Reshaping a nanobody against a bacterial seryl-tRNA synthetase domain

The surface covered by the binder was a helical face of a bacterial seryl-tRNA synthetase domain-containing protein. Two stretches of helix contributed to it, mixing acidic and basic side chains with a histidine and several leucines, isoleucines and a valine. The binder was a nanobody (VHH).

Target sequence: MLDIKFLRENPDVVKQNIKNKFQDRKLPLVDEVIELDKENREIKQEVQALRADRNKLSKQIGALMGQGKKEEAEEVKNRLQHLLIVLKN

Starting nanobody: QVKLQESGGGLVQPGGSLRLSCASSVPLSSLSFMGWYRQAPGKQRELVAGIFGRRGISYADSVKGRFTISRDDAKNTVFLQMNSLTTEDTAVYYCNADLSGGGGTTNYWGQGTQVTVSS

Here is the predicted structure of the unmutated complex.
């Protein structure tokens, strides 16, 4: 099984090994895997930031309700509901 | 302090289109959220469309398929393209942004732009 970390750090070694095995048709797949890995890592970082925002919005709702600001709390609640949808997808 | 400048509202016939713009005084990359709320007469302000982070887009059910939110990072601007408008879309539309992280005030509102859909 190809180790994604090894591929990320040593793409030329992996490509040379593919060439040494006469499998040159697979070389475009290596580049595709590298790009997908980069996108996956970027998405994971964004998900972590959005989870932090979820926690922040939840705390804001509580604080606004404690201050009697029900309309402002409902607006934040509306945004939180949409953020939860974004996080599921 | 973030300043939001809205433009593009106005009067339009049913079935028509409008494009709203909201320019931010800060880079969009510094925002955890930027989007649009609207408030019709006698109703609470509701989220219409939003971008969470860089790419997380969500719409209210009542506007899906008709409205499109987009961003131009070079211009620090978020757009709302509104197609197939009906009288039910008549409202004041507010740009809203929230800063990433931080304590204190991080949520900012524009002044609002009136959208009126009428024969």
């Amino acid at each position: 099984m190809l180790d994604i970390k090894f591929l990320r750090e040593n793409p030329d070694v992996v490509k040379q090994n593919i060439k040494n095995k006469f499998q040159d048709r697979k070389l475009p797949l290596v580049d595709e895997v590298i790009e997908l890995d980069k996108e996956n890592r970027e998405i994971k970082q964004e998900v972590q930031a959005l989870r932090a925002d979820r926690n922040k919005l939840s705390k804001q709702i509580g604080a606004l309700m404690g201050q009697g600001k029900k309309e402002e709390a409902e607006e934040v609640k509306n945004r939180l509901q949409h953020l939860l949808i974004v996080l599921k997808n | 302090q973030v300043k939001l400048q809205e433009s593009g509202g106005g009067l339009v016939q049913p079935g028509g289109s409008l494009r709203l713009s909201c320019a931010s005084s800060v880079p969009l990359s510094s925002l955890s959220f930027m989007g649009w709320y609207r408030q019709a007469p006698g109703k609470q302000r509701e989220l219409v469309a939003g971008i969470f982070g860089r790419r997380g887009i969500s719409y209210a059910d009542s506007v899906k398929g008709r409205f499109t939110i987009s961003r131009d990072d070079a211009k620090n601007t978020v757009f709302l393209q509104m197609n197939s408008l009906t009288t039910e879309d008549t409202a004041v539309y507010y740009c809203n942004a929230d800063l990433s992280g931080g304590g204190g005030t991080t949520n900012y509102w524009g002044q609002g732009t009136q959208v009126t859909v009428s024969s």

Residues are numbered sequentially along each chain, without an antibody numbering scheme. Nothing here was measured: the structures were predicted, and every effect on binding was a judgment drawn from how a model rated the interface.

In the starting complex, the binder's CDR2 loop reached target E46 and laid F52 against target R79, H82, L83 and V86. Binder F33 in CDR1 and N96 and D98 in CDR3 converged on target R79, while framework residues Y37, R45 and L47 met target E75, N78 and H82. Each mutant was built from, and compared with, the working design, meaning the best sequence up to that point.

1. S32D + I57L changed a CDR1 serine that grazed target D53 and a CDR2 isoleucine that grazed target V86. The mutant was predicted to bind more weakly and was dropped. It sat in a different pose, with D32 forming a salt bridge to target R79 and L57 making no lasting contact. An acid introduced beside target D53 may have pushed the binder into a poorer arrangement.

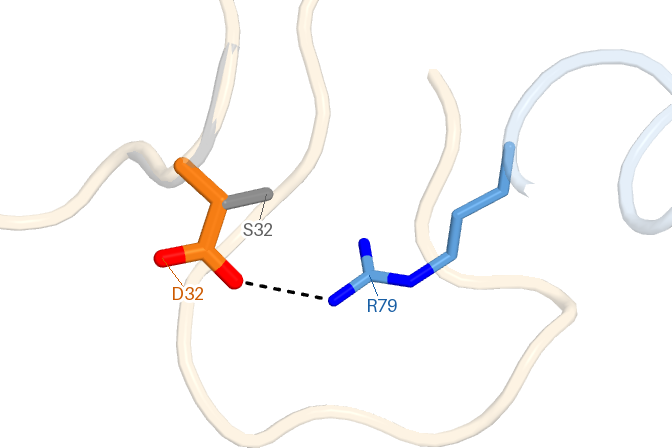
S32D near target R79, with the old binder laid onto the new pose; close-ups show old side chains in gray, new ones in orange and target residues in blue. The close-ups each come from a single predicted structure, whose polar contacts are dashed; the text goes by what most predictions agree on, which may be fewer bonds.

2. F52R + L99T replaced the CDR2 ring lying against target R79, H82, L83 and V86, along with a CDR3 leucine that brushed target K56. By the score it was far inferior, and no reliable pose emerged. Putting a positive charge among nonpolar side chains, close to a target arginine, was the likelier cause, although the two changes were not separated.

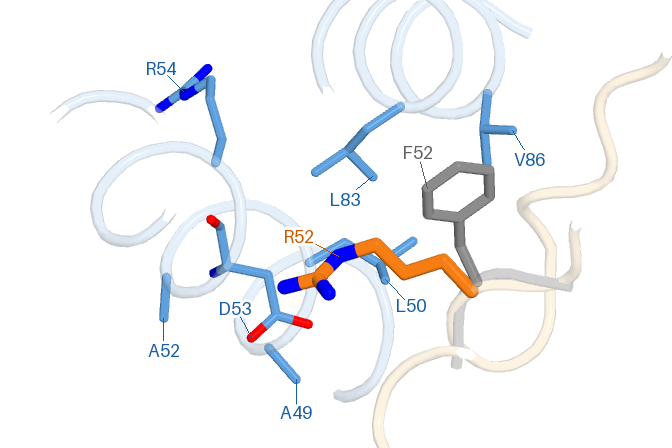
F52R laid onto the earlier pose, among target residues including L50, D53, L83 and V86.

3. S32D + S58E combined the aspartate near target D53 with a change to the CDR2 serine that hydrogen-bonded to and rested against target H82. Predicted binding was weaker. The pose shifted again: D32 paired with target R79, while E58 lay against target I85 and hydrogen-bonded to target N89. Both shifted mutants shared S32D, which made it a suspect, but leaving H82 may also have been costly.

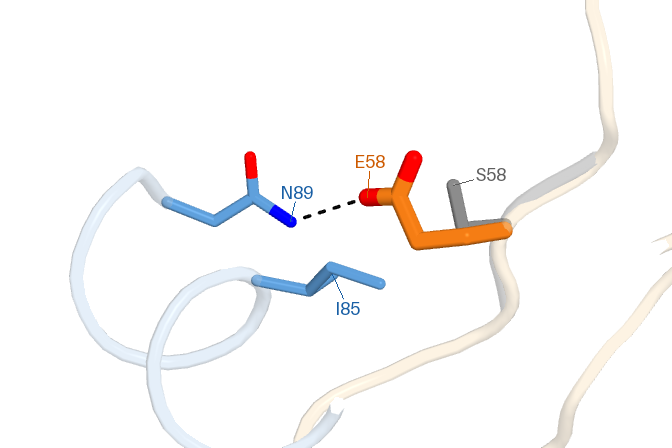
S58E with target I85 and N89, the old binder superimposed on the new pose.

4. G56Y + G101I added side chains to two glycines, one in CDR2 skimming target E46 and V86, the other in CDR3 skimming target K56. The score hardly moved, so the working design stood. Y56 packed against target E46, L50 and V86, and binder F52 reached target L50, but I101 found no steady partner. Binder R55 lost its backbone hydrogen bond to target E46, perhaps cancelling the added packing.

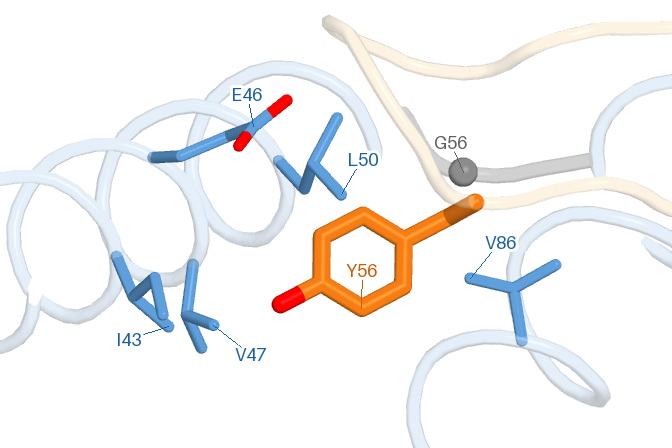
G56Y with target I43, E46, V47, L50 and V86.

5. S32G + F33W altered neighbors in CDR1: the serine at the edge of target D53 and the phenylalanine lying against target R79. This mutant was predicted to bind far more weakly and could not be placed with confidence. Tryptophan may have been too bulky for the space beside R79, or glycine may have loosened the loop.

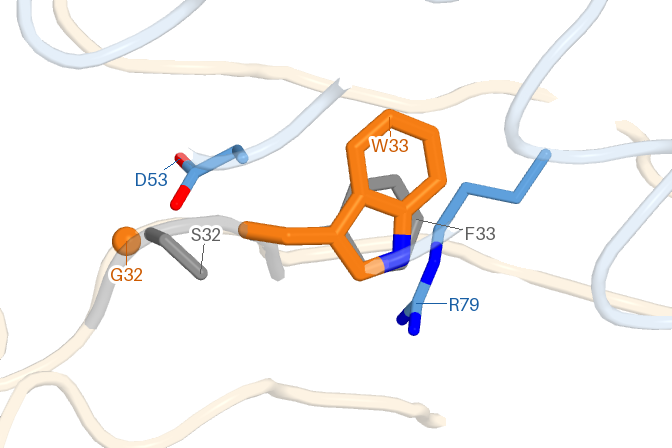
F33W and S32G on the earlier pose, with target D53 and R79.

6. T105I + N107T changed two CDR3 residues, of which T105 had no lasting contact and N107 only brushed target R79. The mutant was predicted to bind more tightly and became the working design. I105 packed against target D53, K56 and L57, while T107 stayed marginal. Elsewhere, binder Y37 gained a hydrogen bond and packing with target R79, and binder F52 reached target L50, although binder D98 and T106 lost their polar links to target K56. Isoleucine suits a leucine and the hydrocarbon stem of a lysine, but the gain could also have come from T107 or from the wider adjustment.

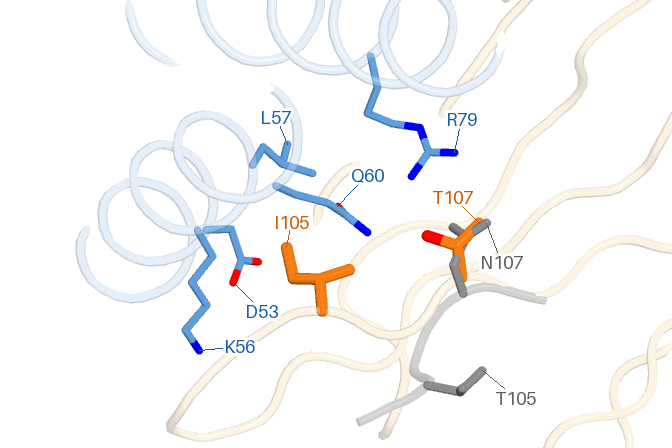
T105I and N107T with target D53, K56, L57, Q60 and R79, the old binder laid onto the new pose.

7. S100Q + T107Y replaced a CDR3 serine that hydrogen-bonded to target D53 and K56, and the threonine just touching target R79. It was inferior by the score. Q100 merely grazed target A49, and Y107 packed against target Q60. Binder D98 and T106 regained target K56, but binder Y37 lost target R79 and binder F52 lost target L50. Glutamine was possibly too long for the serine's hydrogen bonds, and either larger residue could have displaced the loop.

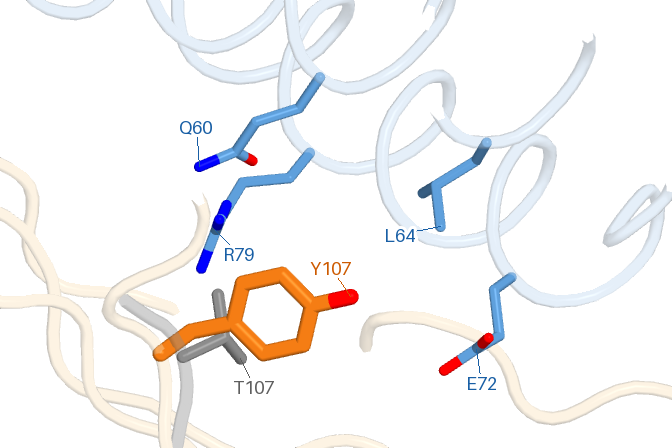
T107Y with target Q60, L64, E72 and R79.

8. F52M + I105L kept both positions hydrophobic. F52 had been touching target L50, R79, H82, L83 and V86, and I105 target D53, K56 and L57. Modelled binding was much weaker, with no trustworthy pose. Hydrophobicity alone was apparently insufficient: a flexible methionine may not have filled the space as a flat ring did, though leucine's different branching could have contributed.

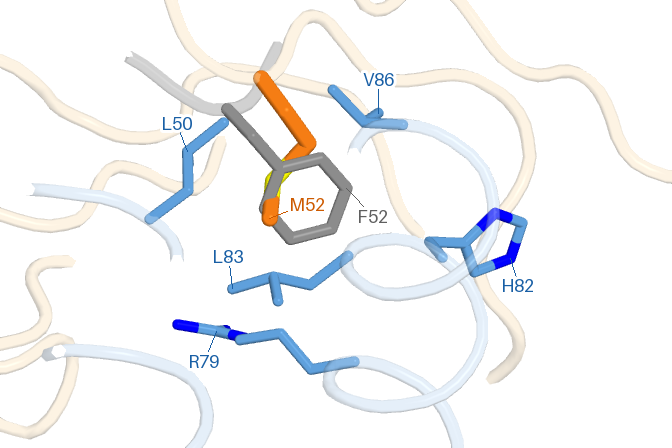
F52M with target L50, R79, H82, L83 and V86.

9. F33R + R55E exchanged the ring on target R79 for arginine and reversed the charge of a CDR2 residue that held target E46 by a salt bridge and a backbone hydrogen bond. The result was far inferior by the score, and its placement was uncertain. Each change set like charges face to face, so repulsion at either site was plausible.

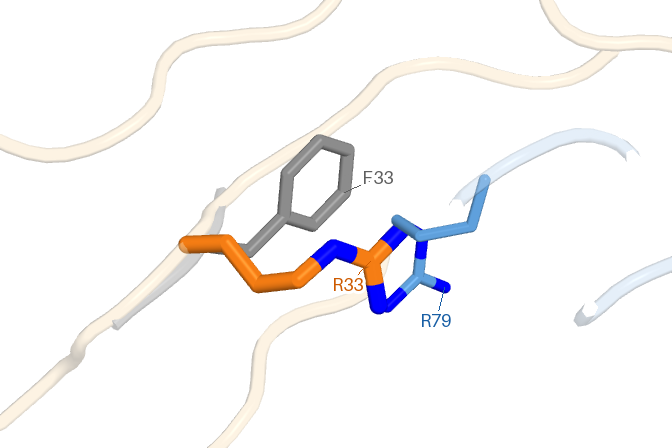
F33R on the earlier pose, beside target R79.

10. F52Y + I105R added a hydroxyl to the ring nestled among target L50, R79, H82, L83 and V86, and put a charge where isoleucine met target D53, K56 and L57. The mutant was predicted to bind far more weakly and gave no dependable structure. Burying a hydroxyl without a partner is costly, and so is bringing arginine close to lysine; either could have applied here.

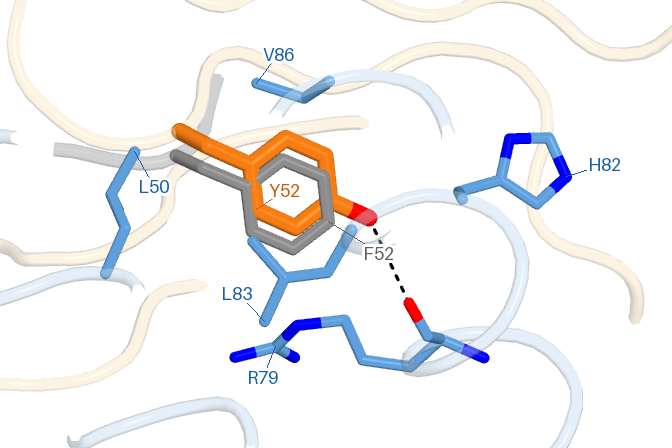
F52Y surrounded by target L50, R79, H82, L83 and V86.

11. G53P + S58G changed two CDR2 residues, a glycine lightly touching target E46 and L50 and the serine bonded to target H82. The score put it far below the working design, and the model settled on no convincing pose. Proline may have distorted the backbone next to binder F52, while glycine removed the hydroxyl available to H82.

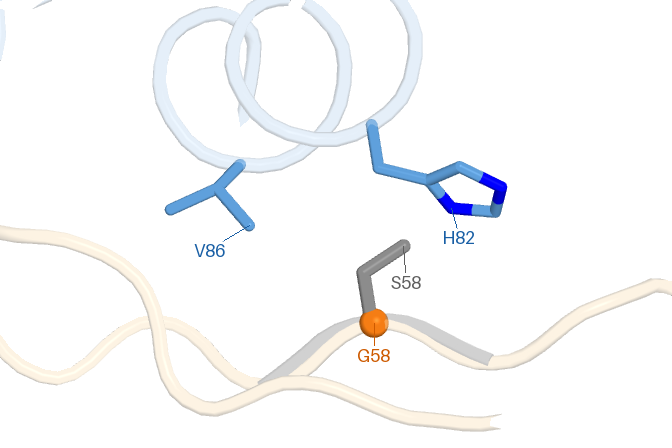
S58G on the earlier pose, with target H82 and V86.

12. N96G + D98E altered two CDR3 partners of target R79, which supplied a hydrogen bond and a salt bridge respectively. Weaker binding was predicted. E98 kept the salt bridge, but G96 made no steady contact, binder Y37 let go of R79, and binder S100 lost its bond to target D53. New contacts from binder L47 to target H82 and binder W109 to target E75 did not compensate, suggesting that the network around R79 mattered beyond its charge pair.

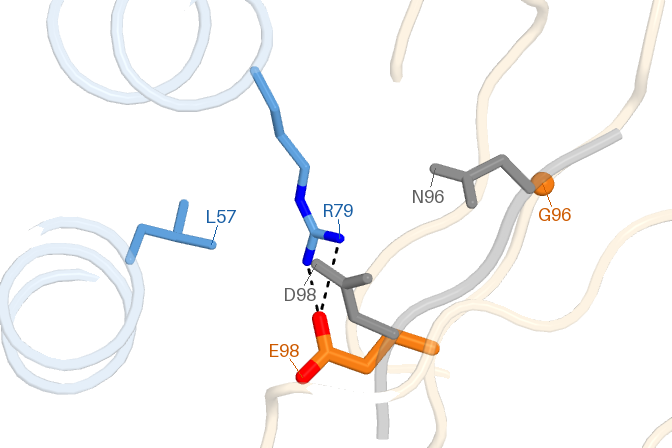
D98E and N96G with target L57 and R79.

13. G53R + G102D put charges on a CDR2 glycine bordering target E46 and L50 and a CDR3 glycine bordering target K56. Predicted binding was about the same, and neither change was kept. R53 packed against target E46, A49 and L50 and formed a salt bridge with target D53, while D102 had no stable partner. Binder R55 gained packing on target E46, but binder F52 lost target L50. The cost of immobilizing an arginine and stripping away its water may have offset the new contacts.

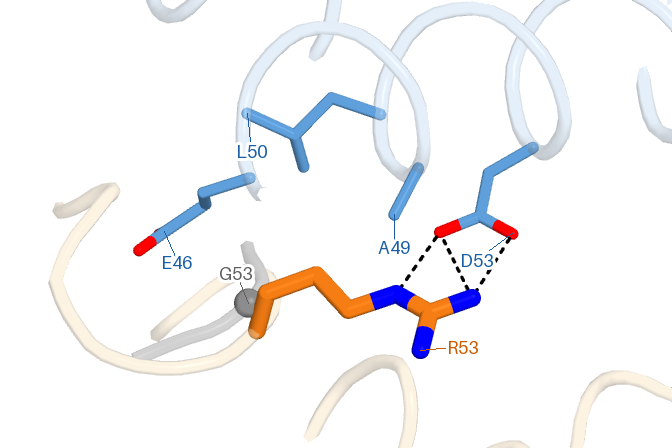
G53R with target E46, A49, L50 and D53.

14. F52N + I105Y placed a small amide where the ring met target L50, R79, H82, L83 and V86, and a large aromatic where isoleucine met target D53, K56 and L57. This mutant was greatly inferior by the score and lacked a credible pose. Loss of the phenylalanine was the simplest explanation, given mutants 2, 8 and 10, although a second change accompanied it each time.

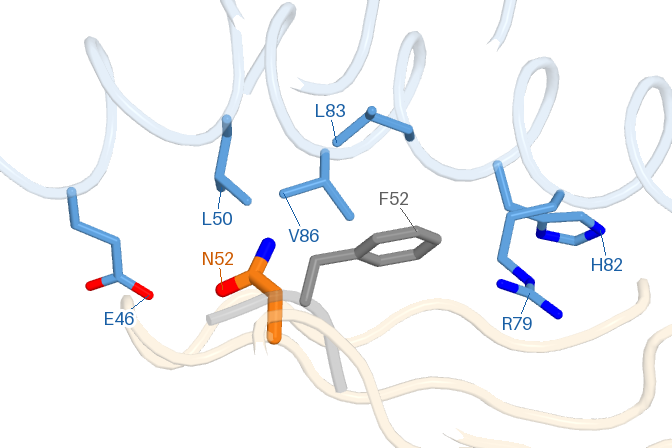
F52N on the earlier pose, with target E46, L50, R79, H82, L83 and V86.

15. S58T + G102D added a methyl group to the serine bonded to target H82 and an acid at the glycine near target K56. It scored level with the working design and was not adopted. T58 preserved both the hydrogen bond and the packing with H82, D102 again engaged nothing steadily, and binder L47 lost its backbone bond to target N78. Set beside the glutamate and glycine mutants, this suggested that a small hydroxyl side chain suited position 58.

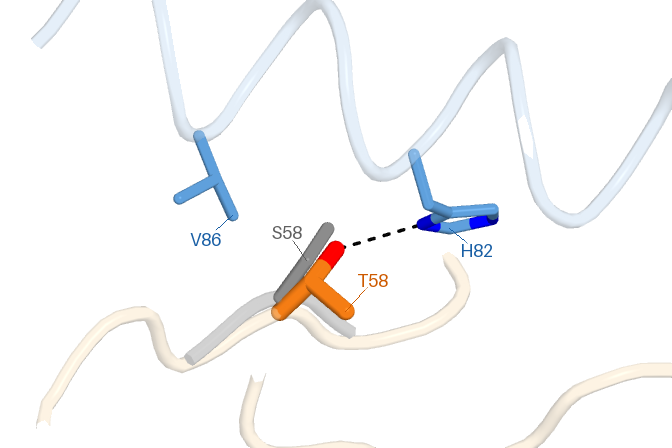
S58T with target H82 and V86.

16. G102Y + I105T enlarged the glycine grazing target K56 and restored threonine where isoleucine lay against target D53, K56 and L57. Binding was predicted to be essentially unchanged, and the working design kept I105. T105 hydrogen-bonded to target K56, while Y102 made no lasting contact. Binder Y37 lost its packing on target R79, binder F52 its packing on target L50, and binder S100 its bond to target D53. The new hydrogen bond may have compensated, which cautioned against crediting mutant 6 to isoleucine alone.

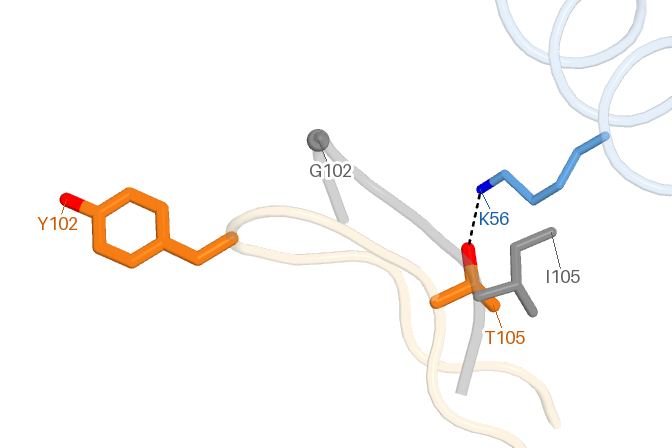
I105T and G102Y with target K56, the old binder superimposed on the new pose.

17. F33Y + L99I added a hydroxyl to the CDR1 ring on target R79 and rebranched a CDR3 residue that by then had no steady contact. The mutant was superior by the score and became the working design. Y33 still lay against R79, and I99 stayed out of steady contact. Around R79, binder D98 gained packing and binder T107 a hydrogen bond, while binder Y37 lost its packing and binder N96 its bond. Binder W109 also reached target E75. The changed residues' own contacts did not explain the gain, which may have arisen from this rearrangement.

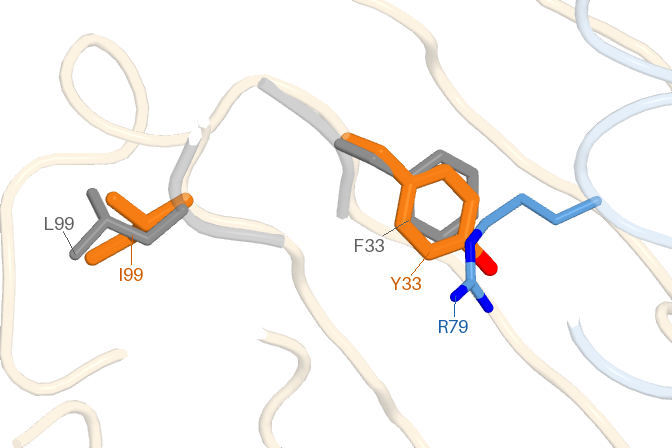
F33Y and L99I with target R79.

The best design overall carried F33Y + L99I + T105I + N107T, from mutants 6 and 17. It was predicted to bind far more tightly than the starting nanobody, although confidence in its modelled interface was only moderate.

Final nanobody: QVKLQESGGGLVQPGGSLRLSCASSVPLSSLSYMGWYRQAPGKQRELVAGIFGRRGISYADSVKGRFTISRDDAKNTVFLQMNSLTTEDTAVYYCNADISGGGGITTYWGQGTQVTVSS

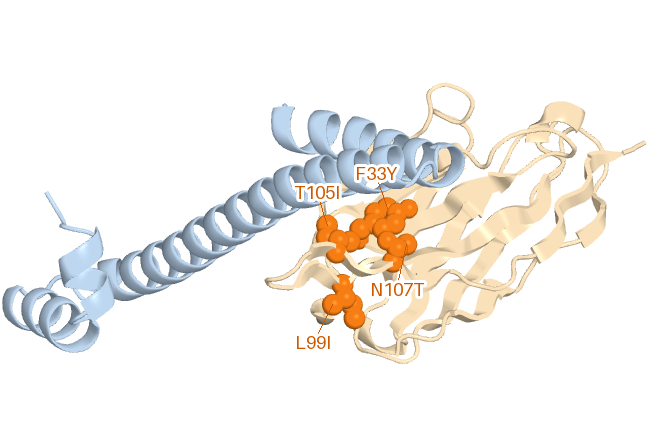
The whole final complex, with the target in pale blue, the binder in pale orange and the side chains that differ from the start as orange spheres.

The predictions favored a binder built around two sites. One was the largely nonpolar patch of target L50, H82, L83 and V86, best served by phenylalanine at binder position 52, with serine or threonine at 58 bonding to the histidine. The other was target R79, enclosed by a single aromatic ring at binder position 33, an acid at 98, and hydrogen-bonding partners such as Y37 and T107.

Around these sites, the favored designs paired binder R55 with target E46 and binder R45 with target E75. They kept a short serine at binder position 100 for target D53 and K56, and a β-branched residue, isoleucine or threonine, at 105. Larger side chains at binder positions 53, 56, 101 and 102 could be accommodated but brought no predicted gain.

The predictions went against mutants that replaced binder F52, put tryptophan or arginine at 33, introduced an acid at 32 or 55, placed proline at 53, or removed the polar side chain at 58 or 96. Because changes always came in pairs, each of these preferences remained an inference.